# Antibody variants against a helical face of chorismate mutase

The target is chorismate mutase from Alphaproteobacteria, an enzyme that converts chorismate to prephenate. The binding site is mostly helical, with hydrophobic side chains set among acidic and basic ones. All structures and binding effects here are computed, and none has been tested by experiment.

Target sequence, possibly a single domain: MKKFNTIEEIRNEIDKLDLKIVELISQRKDLVSEVVKLKRKDQIIDQERIDQILKKLNLEAKKRGIPEVMIEKLWDIMIKSFIKYEEEIYDEVHKK

Starting antibody Fv: VH: QVQLVQSGAEVKKPGASVKVSCKAFGYVLSLSRIHWVRQAPGQGLEWVGWIVLYSGETNYAQKFQGRVTMTRDTSISTAYMELSRLRSDDTAVYYCARSHFSTKGLDIWGQGTMVTVSS VL: DIQMTQSPSSVSASVGDRVTIACRASESISDDLNWYQQRPGKAPQLLIYAASTLQSGVPSRFSGSGSGTDFTLTINSLQPEDFATYYCQQSYSSRSTFGGGTKLEIK

The predicted pose of the binder on its target:
């Protein structure tokens, strides 16, 4: 683990990680755009799939020592945001 | 700290309907299910059904199909259970409870609402 | 719906005893079985989920075992606060069901 002497040094590293996180979210968005092409409108909200995602990530959080509530809150927002996105792009991706 | 707070006791006549509310205070995932469980005096627990707060998706025990309706109001973090065509054997304490998605266990319970059905 | 059968319906025991409660499902439920404790006049509390995993804050004298159709709850070295009614619940099906309960009474 790197040794840091100032708050600014740590914040610079956090800033780099935040950009990588946004890059990964962009990749997730692209995959969601592909999967929504294959969905009927009534498949956009799939509670069984949501349960599976949250359970898997809860287990991963435990393995990595991440507070479970932290991951739960982040993925609650993530899932809802992507459901909204799927709803918004549905008609566009299903054009003839 | 998460709490589920239910509406107060109800006294109803046979044939009427009752609607019980369950308000969540603190952080409750709207993607979670709220279950309804009842307990007649001196009896065991009986599962009535669940509702997903976010989508409004429901599932009811076969015994209650056609008599129970579960709804929610996401703006006030509240779930509702309405039971129609009441009869005396519907007299029970009605609980709401949150299921955790990773465990499927009911880890947070409301205080219960006594519903009495008598002529 | 999946029927859950608990036995015994009641048991008398002394402080310090070991008590075992059984729960049987009418069809396989994998390990999707939860155990609850209910003290008189109170809402139930989750003790064990996924057949054998203790809920946070539950004393280690409680344990669960089993998979498929046959499950047990064991209380080692019974304490005064353990005299309550215990319920199993399957969460395998989208339509959950509870067992009939087991009342644990002081001898």
């Amino acid at each position: 683990m790197k040794k840091f002497n100032t708050i600014e040094e740590i914040r610079n590293e956090i800033d780099k990680l935040d950009l990588k996180i946004v890059e990964l979210i962009s990749q997730r968005k692209d995959l969601v755009s592909e999967v929504v092409k294959l969905k009927r409108k009534d498949q956009i909200i799939d509670q069984e799939r949501i349960d599976q995602i949250l359970k898997k990530l809860n287990l991963e959080a435990k393995k990595r020592g991440i507070p479970e509530v932290m991951i739960e809150k982040l993925w609650d927002i993530m899932i809802k945001s992507f459901i909204k996105y799927e709803e918004e792009i549905y008609d566009e991706v299903h054009k003839k | 700290q998460v709490q589920l707070v239910q509406s107060g006791a109800e006294v109803k006549k046979p044939g009427a309907s009752v609607k019980v509310s369950c308000k969540a205070f603190g952080y409750v995932l709207s993607l979670s299910r709220i279950h309804w469980v009842r307990q007649a005096p001196g009896q065991g627990l009986e599962w009535v059904g669940w509702i997903v707060l976010y989508s409004g998706e429901t599932n009811y025990a076969q015994k209650f199909q056609g008599r129970v309706t579960m709804t929610r109001d996401t703006s006030i973090s509240t779930a509702y259970m309405e039971l129609s065509r009441l009869r005396s054997d519907d007299t029970a304490v009605y609980y709401c409870a949150r299921s955790h998605f990773s465990t499927k266990g009911l880890d947070i319970w409301g205080q219960g609402t006594m519903v009495t059905v008598s002529s | 719906d999946i029927q859950m059968t608990q036995s015994p319906s009641s048991v008398s025991a002394s402080v310090g005893d070991r008590v075992t409660i059984a729960c049987r499902a009418s069809e396989s439920i994998s390990d999707d079985l939860n155990w609850y404790q209910q003290r008189p006049g109170k809402a139930p509390q989750l003790l064990i989920y996924a057949a054998s995993t203790l809920q946070s804050g539950v004393p280690s004298r409680f344990s669960g075992s089993g998979s498929g159709t046959d499950f047990t709850l064991t209380i080692n070295s019974l304490q005064p606060e353990d005299f309550a009614t215990y319920y199993c619940q399957q969460s395998y099906s989208s339509r959950s069901t509870f067992g009939g309960g087991t009342k644990l009474e002081i001898k």

The prefixes H: and L: mark the antibody's heavy and light chains, and unprefixed residues belong to the target. Numbering is sequential along each chain and follows no antibody scheme.

The starting design is the first lead. In CDR-H1, H:Tyr27 rests on Lys73, H:Leu29 lies against Glu72 and Asp76, and H:Ser30 hydrogen-bonds to Lys80. H:Leu31 sits among Ile50, Asp76, Ile79 and Lys80, while H:Arg33 pairs with Asp51. CDR-H2 covers Ile45, Gln47, Lys80 and Ile83, and CDR-H3 meets Leu54, Lys55, Asn58 and Glu72.

## Contacts across the heavy-chain loops

Predicted affinity for the H:R33H/H:F101E mutant drops sharply. In the lead, H:Arg33 forms a salt bridge with Asp51, and H:Phe101 covers Leu54, Lys55 and Glu72. The mutant cannot be placed reliably. Shortening the basic side chain and bringing a carboxylate near Glu72 could both hurt, but their effects are not separated.

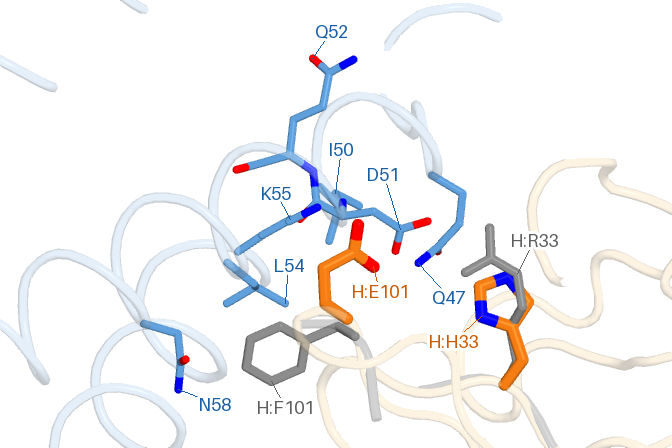
H:R33H/H:F101E laid onto the lead's pose, with old side chains gray, new ones orange, and target residues including Asp51, Leu54 and Lys55 blue. Each close-up shows one of several predicted models, with close polar atoms joined by dashes; some don't hold up in repeat predictions, and the text doesn't count them.

The model says H:Y54Q weakens the interface. The CDR-H2 tyrosine lies against Lys80 and Ile83, whereas the glutamine mutant has no dependable pose. A flexible amide is probably a poor replacement for a broad ring over isoleucine and the lysine's carbon chain.

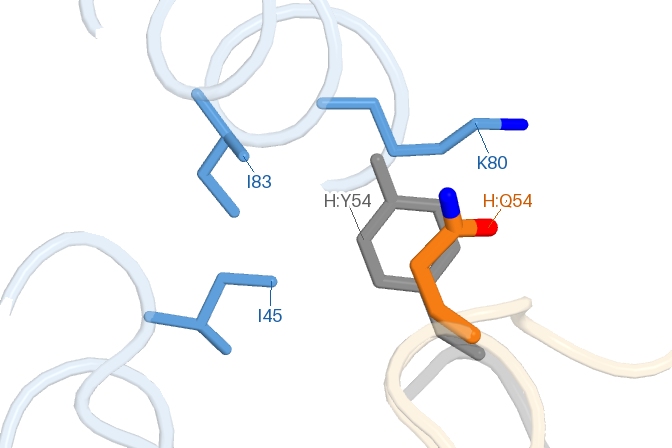
H:Y54Q beside target Ile45, Lys80 and Ile83.

According to the structural model, H:L31S/H:Y54H decreases binding. H:Leu31 normally reaches Ile50 and Ile79 while its backbone bonds to Gln47, and H:Tyr54 covers nearby Ile83. The mutant's contacts are uncertain. Both substitutions reduce the nonpolar surface offered to these isoleucines, a plausible cause that cannot be assigned to either alone.

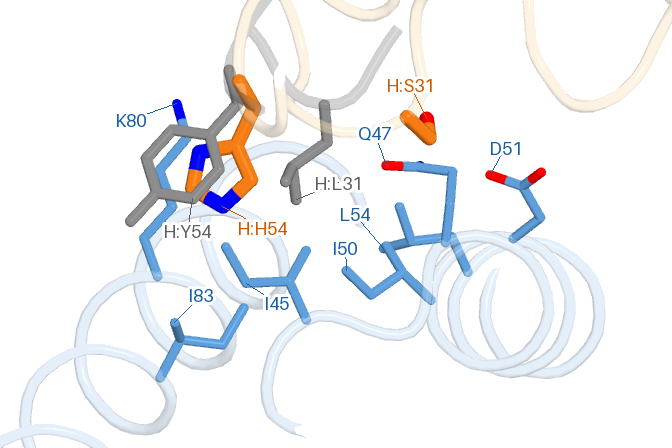
H:L31S/H:Y54H with target Gln47, Ile50, Lys80 and Ile83.

Predicted affinity for H:L29T/L:Y49F stays about the same, and the lead is unchanged. Threonine trades leucine's packing against Glu72 and Asp76 for a hydrogen bond to Asp76. H:Tyr27 gains contact with Glu72, while H:His100 loses its bond to that residue, so gains and losses may cancel. Framework position L:49 has no persistent target contact with either ring.

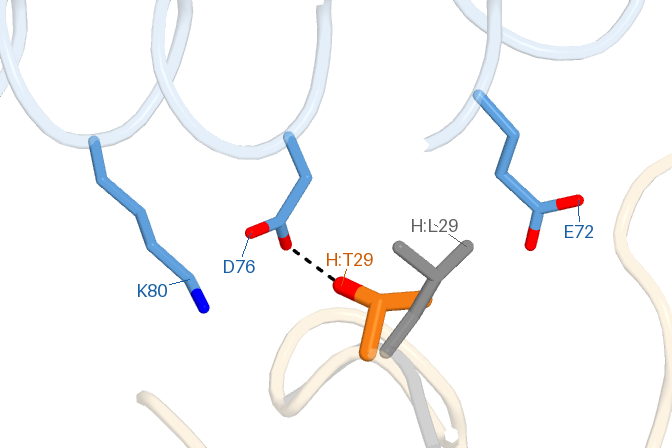
H:L29T near target Glu72, Asp76 and Lys80.

In the model, H:S30F weakens the interface. The CDR-H1 serine hydrogen-bonds to Lys80, and phenylalanine removes that hydroxyl while adding considerable bulk. Either the missing bond or crowding could be responsible, though the mutant's placement is too uncertain to tell.

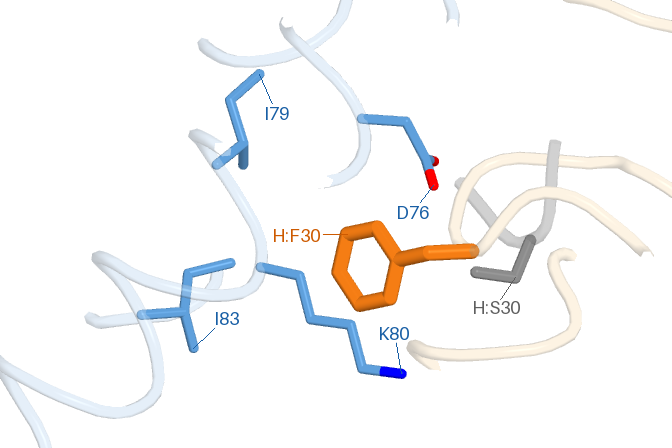
H:S30F with target Asp76, Ile79, Lys80 and Ile83.

According to the structural model, H:H100G/H:S102A leaves binding essentially unaffected, and the pair is not kept. Glycine gives up the histidine's hydrogen bond to Glu72, while alanine touches Asn58 as serine does. H:Phe101 loses Lys55, but the backbones of H:Ser30 and H:Leu31 gain bonds to Asp76. These CDR-H3 side chains appear replaceable, perhaps because CDR-H1 compensates.

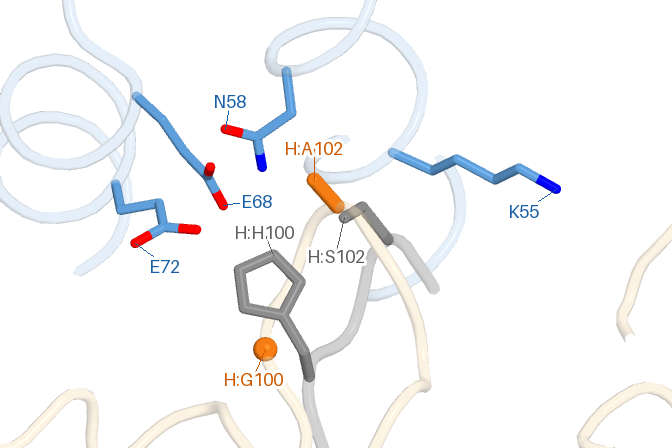
H:H100G/H:S102A near target Lys55, Asn58, Glu68 and Glu72.

## The isoleucine cluster and the acidic patch

Predicted affinity for H:L31F/H:H100R rises sharply, and this mutant becomes the current lead. H:Phe31 keeps the backbone bond to Gln47 and the contacts with Ile50, Ile79 and Lys80, but exchanges Asp76 for Ile83. H:Arg100 replaces histidine's hydrogen bond with salt bridges to Glu68 and Glu72. H:Tyr27 and H:Ser30 also gain hydrogen bonds to Asp76, while H:Phe101 loses Glu72.

The larger ring seems suited to the isoleucine cluster, and the long cation to the glutamates. This mutant alone does not show how the gain divides between them.

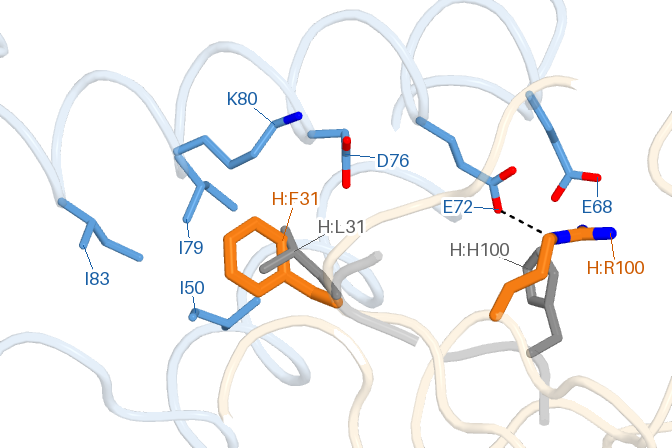
H:L31F/H:H100R with target Ile50, Glu68, Glu72, Ile79 and Ile83.

The model says H:L29N strengthens the interface, so it joins the current lead. Asparagine lies against Glu72 and Asp76 just as leucine does, and packing against Glu72 passes from H:Arg100 to H:Tyr27. These contacts do not clearly explain the gain, although a compact amide may suit the acidic surroundings better than a hydrocarbon.

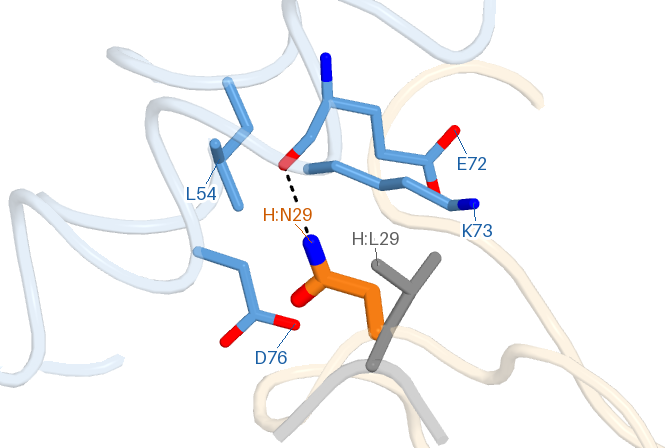
H:L29N beside target Leu54, Glu72, Lys73 and Asp76.

According to the structural model, H:F31R/H:F101H greatly decreases binding. In the current lead, H:Phe31 contacts the isoleucine cluster and Leu54, while H:Phe101 spans Leu54, Lys55, Asn58 and, once more, Glu72. No trustworthy arrangement emerges for the mutant. Burying a charge among isoleucines is likely costly, but the histidine may contribute too.

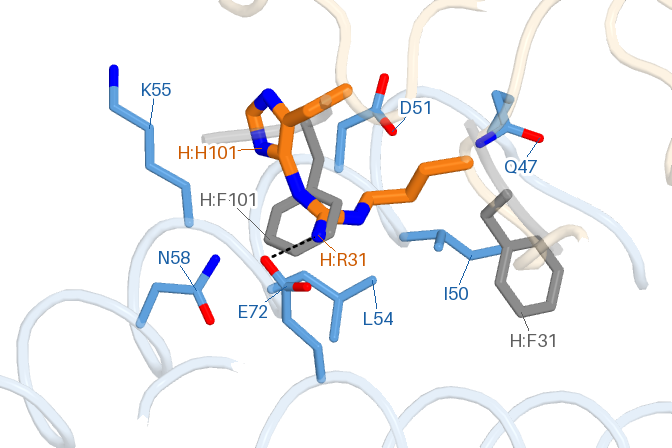
H:F31R/H:F101H with target Gln47, Ile50, Leu54, Lys55 and Glu72.

Predicted affinity for H:N29F goes down. The ring retains asparagine's contacts with Glu72 and Asp76 and also reaches Leu54. Elsewhere, H:Arg100 regains packing against Glu72, H:Ser102 bonds to Asp51, and L:Asp32 forms a salt bridge with Lys55. The added contacts do not account for the decline, which may reflect the cost of covering carboxylates with a nonpolar ring.

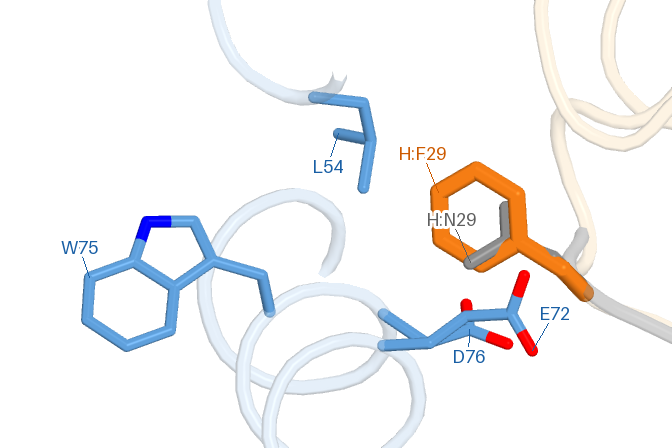
H:N29F near target Leu54, Glu72, Trp75 and Asp76.

## Leu54 and the neighboring hydrophobic surface

In the model, H:F101P strengthens the interface, and it is carried into the current lead. Where phenylalanine spreads over Leu54, Lys55, Asn58 and Glu72, proline touches only Leu54, which H:Ser102 now also contacts. The smaller footprint does not itself explain the improvement. Proline restricts the backbone and may hold CDR-H3 in a favorable shape.

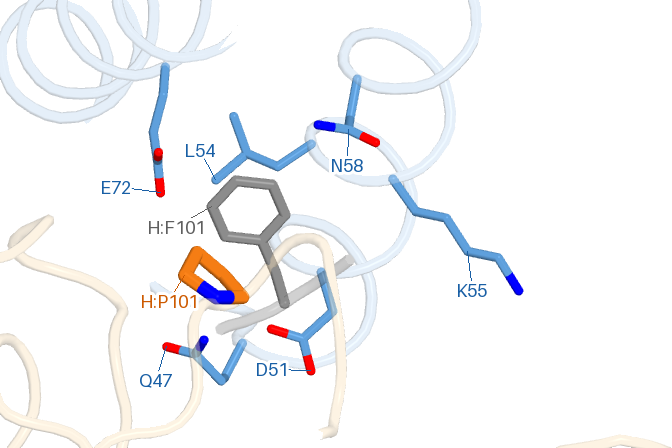
H:F101P with target Leu54, Lys55, Asn58 and Glu72.

According to the structural model, H:F31L greatly decreases binding. Leucine keeps the Gln47 backbone bond and still meets Ile50 and Ile79, but no longer reaches Lys80 or Ile83. H:Ser30 loses its bonds to Asp76, and H:Asn29 loses a bond to the Glu72 backbone that is present in the current lead. This reversion isolates the value of H:Phe31, which may both cover the cluster and seat the rest of CDR-H1.

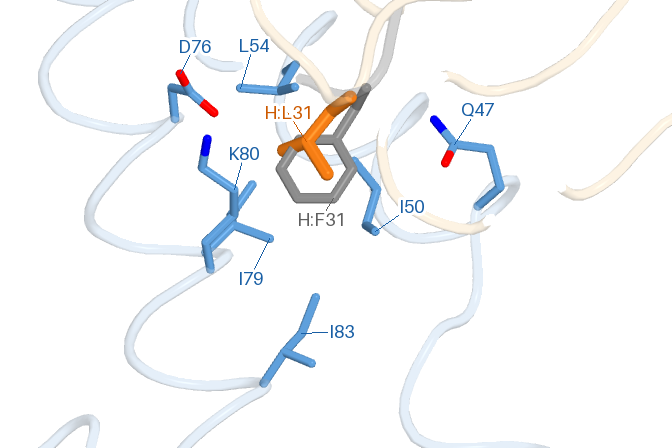
H:F31L among target Gln47, Ile50, Ile79, Lys80 and Ile83.

Predicted affinity for H:F31T falls steeply. Of phenylalanine's packing partners, threonine retains only Ile50. H:Tyr54 also loses Ile45, while H:Arg33 gains contact with Gln47. The backbone bond to Gln47 survives here too, suggesting that side-chain size and hydrophobic coverage make the difference at H:31.

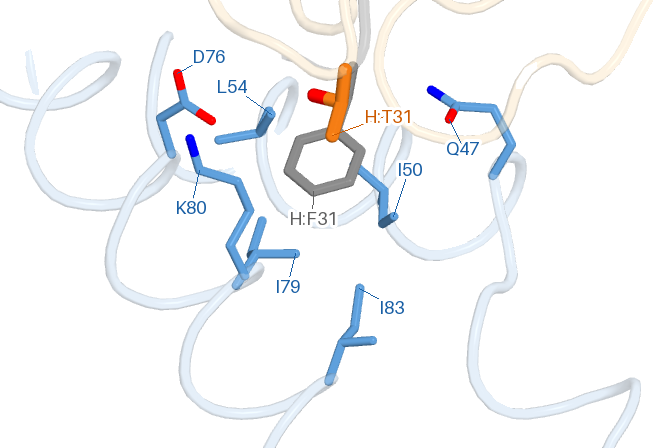
H:F31T among target Gln47, Ile50, Leu54, Ile79 and Ile83.

## CDR-H1 along Glu72 to Asp76, and CDR-H2 at Gln47

The model says H:N29Y/H:E57K weakens the interface. Tyrosine lies across Glu72, Lys73 and Asp76 but lacks asparagine's bond to the Glu72 backbone, although H:Ser102 gains a bond to Glu72. In CDR-H2, H:Glu57 only grazes Gln47, and lysine finds no lasting partner. The result resembles that for H:N29F, which points toward the ring, but the charge reversal cannot be excluded.

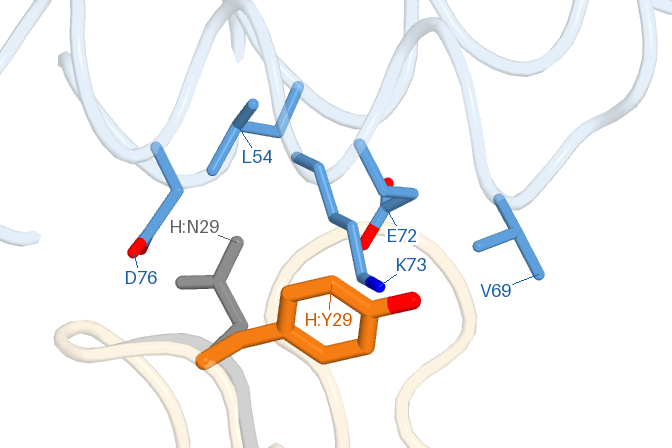
H:N29Y beside target Val69, Glu72, Lys73 and Asp76.

According to the structural model, H:N29R decreases binding by a large margin. Arginine forms a salt bridge with Glu72 but gives up the bond to its backbone and the contact with Asp76. New contacts from H:Tyr27 to Asp76, and from H:Arg100 and H:Ser102 to Glu72, do not make up the loss. A close fit seems to matter more here than complementary charge, perhaps because H:Arg100 already pairs with Glu72.

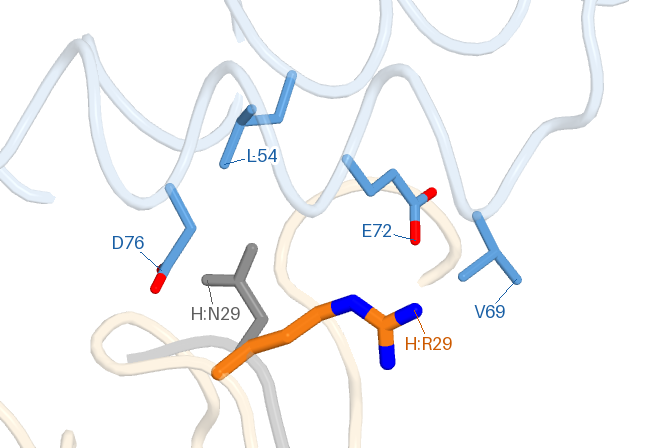
H:N29R near target Leu54, Val69, Glu72 and Asp76.

Predicted affinity for H:Y27P/H:V52T goes down sharply. In the current lead, H:Tyr27 rests on Lys73 and hydrogen-bonds to Asp76, while H:Val52 touches Gln47. The mutant has no well-defined binding position. Proline removes the phenol and may distort CDR-H1, and threonine adds polarity at a packing contact, so either could contribute.

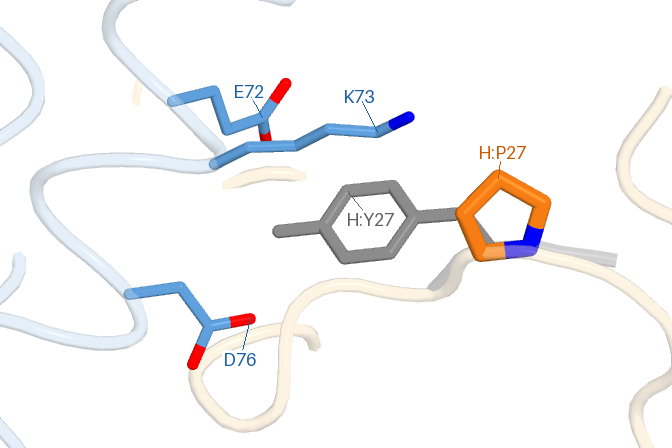
H:Y27P laid onto the lead's pose, beside target Glu72, Lys73 and Asp76.

## The interface as a whole

The best design of the series carries H:L29N/H:L31F/H:H100R/H:F101P. It is predicted to bind far better than the start, and its interface is modeled with confidence.

Final sequence: VH: QVQLVQSGAEVKKPGASVKVSCKAFGYVNSFSRIHWVRQAPGQGLEWVGWIVLYSGETNYAQKFQGRVTMTRDTSISTAYMELSRLRSDDTAVYYCARSRPSTKGLDIWGQGTMVTVSS VL: DIQMTQSPSSVSASVGDRVTIACRASESISDDLNWYQQRPGKAPQLLIYAASTLQSGVPSRFSGSGSGTDFTLTINSLQPEDFATYYCQQSYSSRSTFGGGTKLEIK

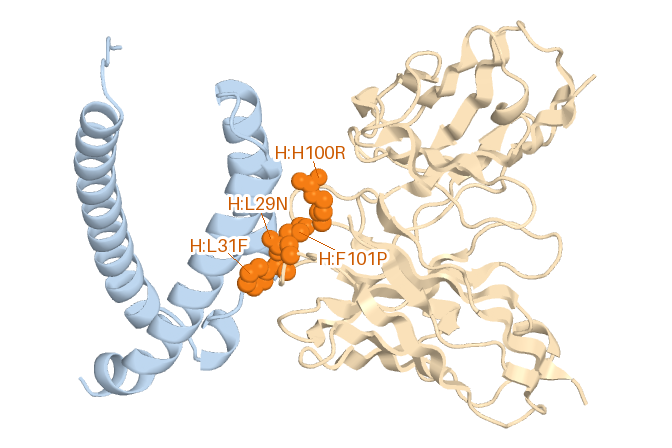
The whole final complex, with the target pale blue, the binder pale orange, and side chains that differ from the start as orange spheres.

The predictions favor a large hydrophobic ring over Ile50, Ile79 and Ile83. H:Phe31 supplies it, and smaller replacements fare far worse. Beside it, H:Tyr54 covers Ile45, Lys80 and Ile83 and is preferred to glutamine.

Along Glu72, Asp76 and Lys80, the models favor compact hydrogen-bonding side chains, specifically asparagine at H:29 and serine at H:30. Against Leu54, they prefer proline to phenylalanine at H:101. Arginine at H:100 complements Glu68 and Glu72, H:Arg33 pairs with Asp51, H:Tyr27 engages Lys73 and Asp76, and H:Val52 meets Gln47. These last positions change only in paired substitutions, so their individual importance is less certain.

The predictions argue against small or charged residues at H:31, rings or arginine at H:29, and a bulky ring at H:30. Extra contacts alone are a poor guide on this target, where the favored side chains match both the size and the polarity of the surface beneath them.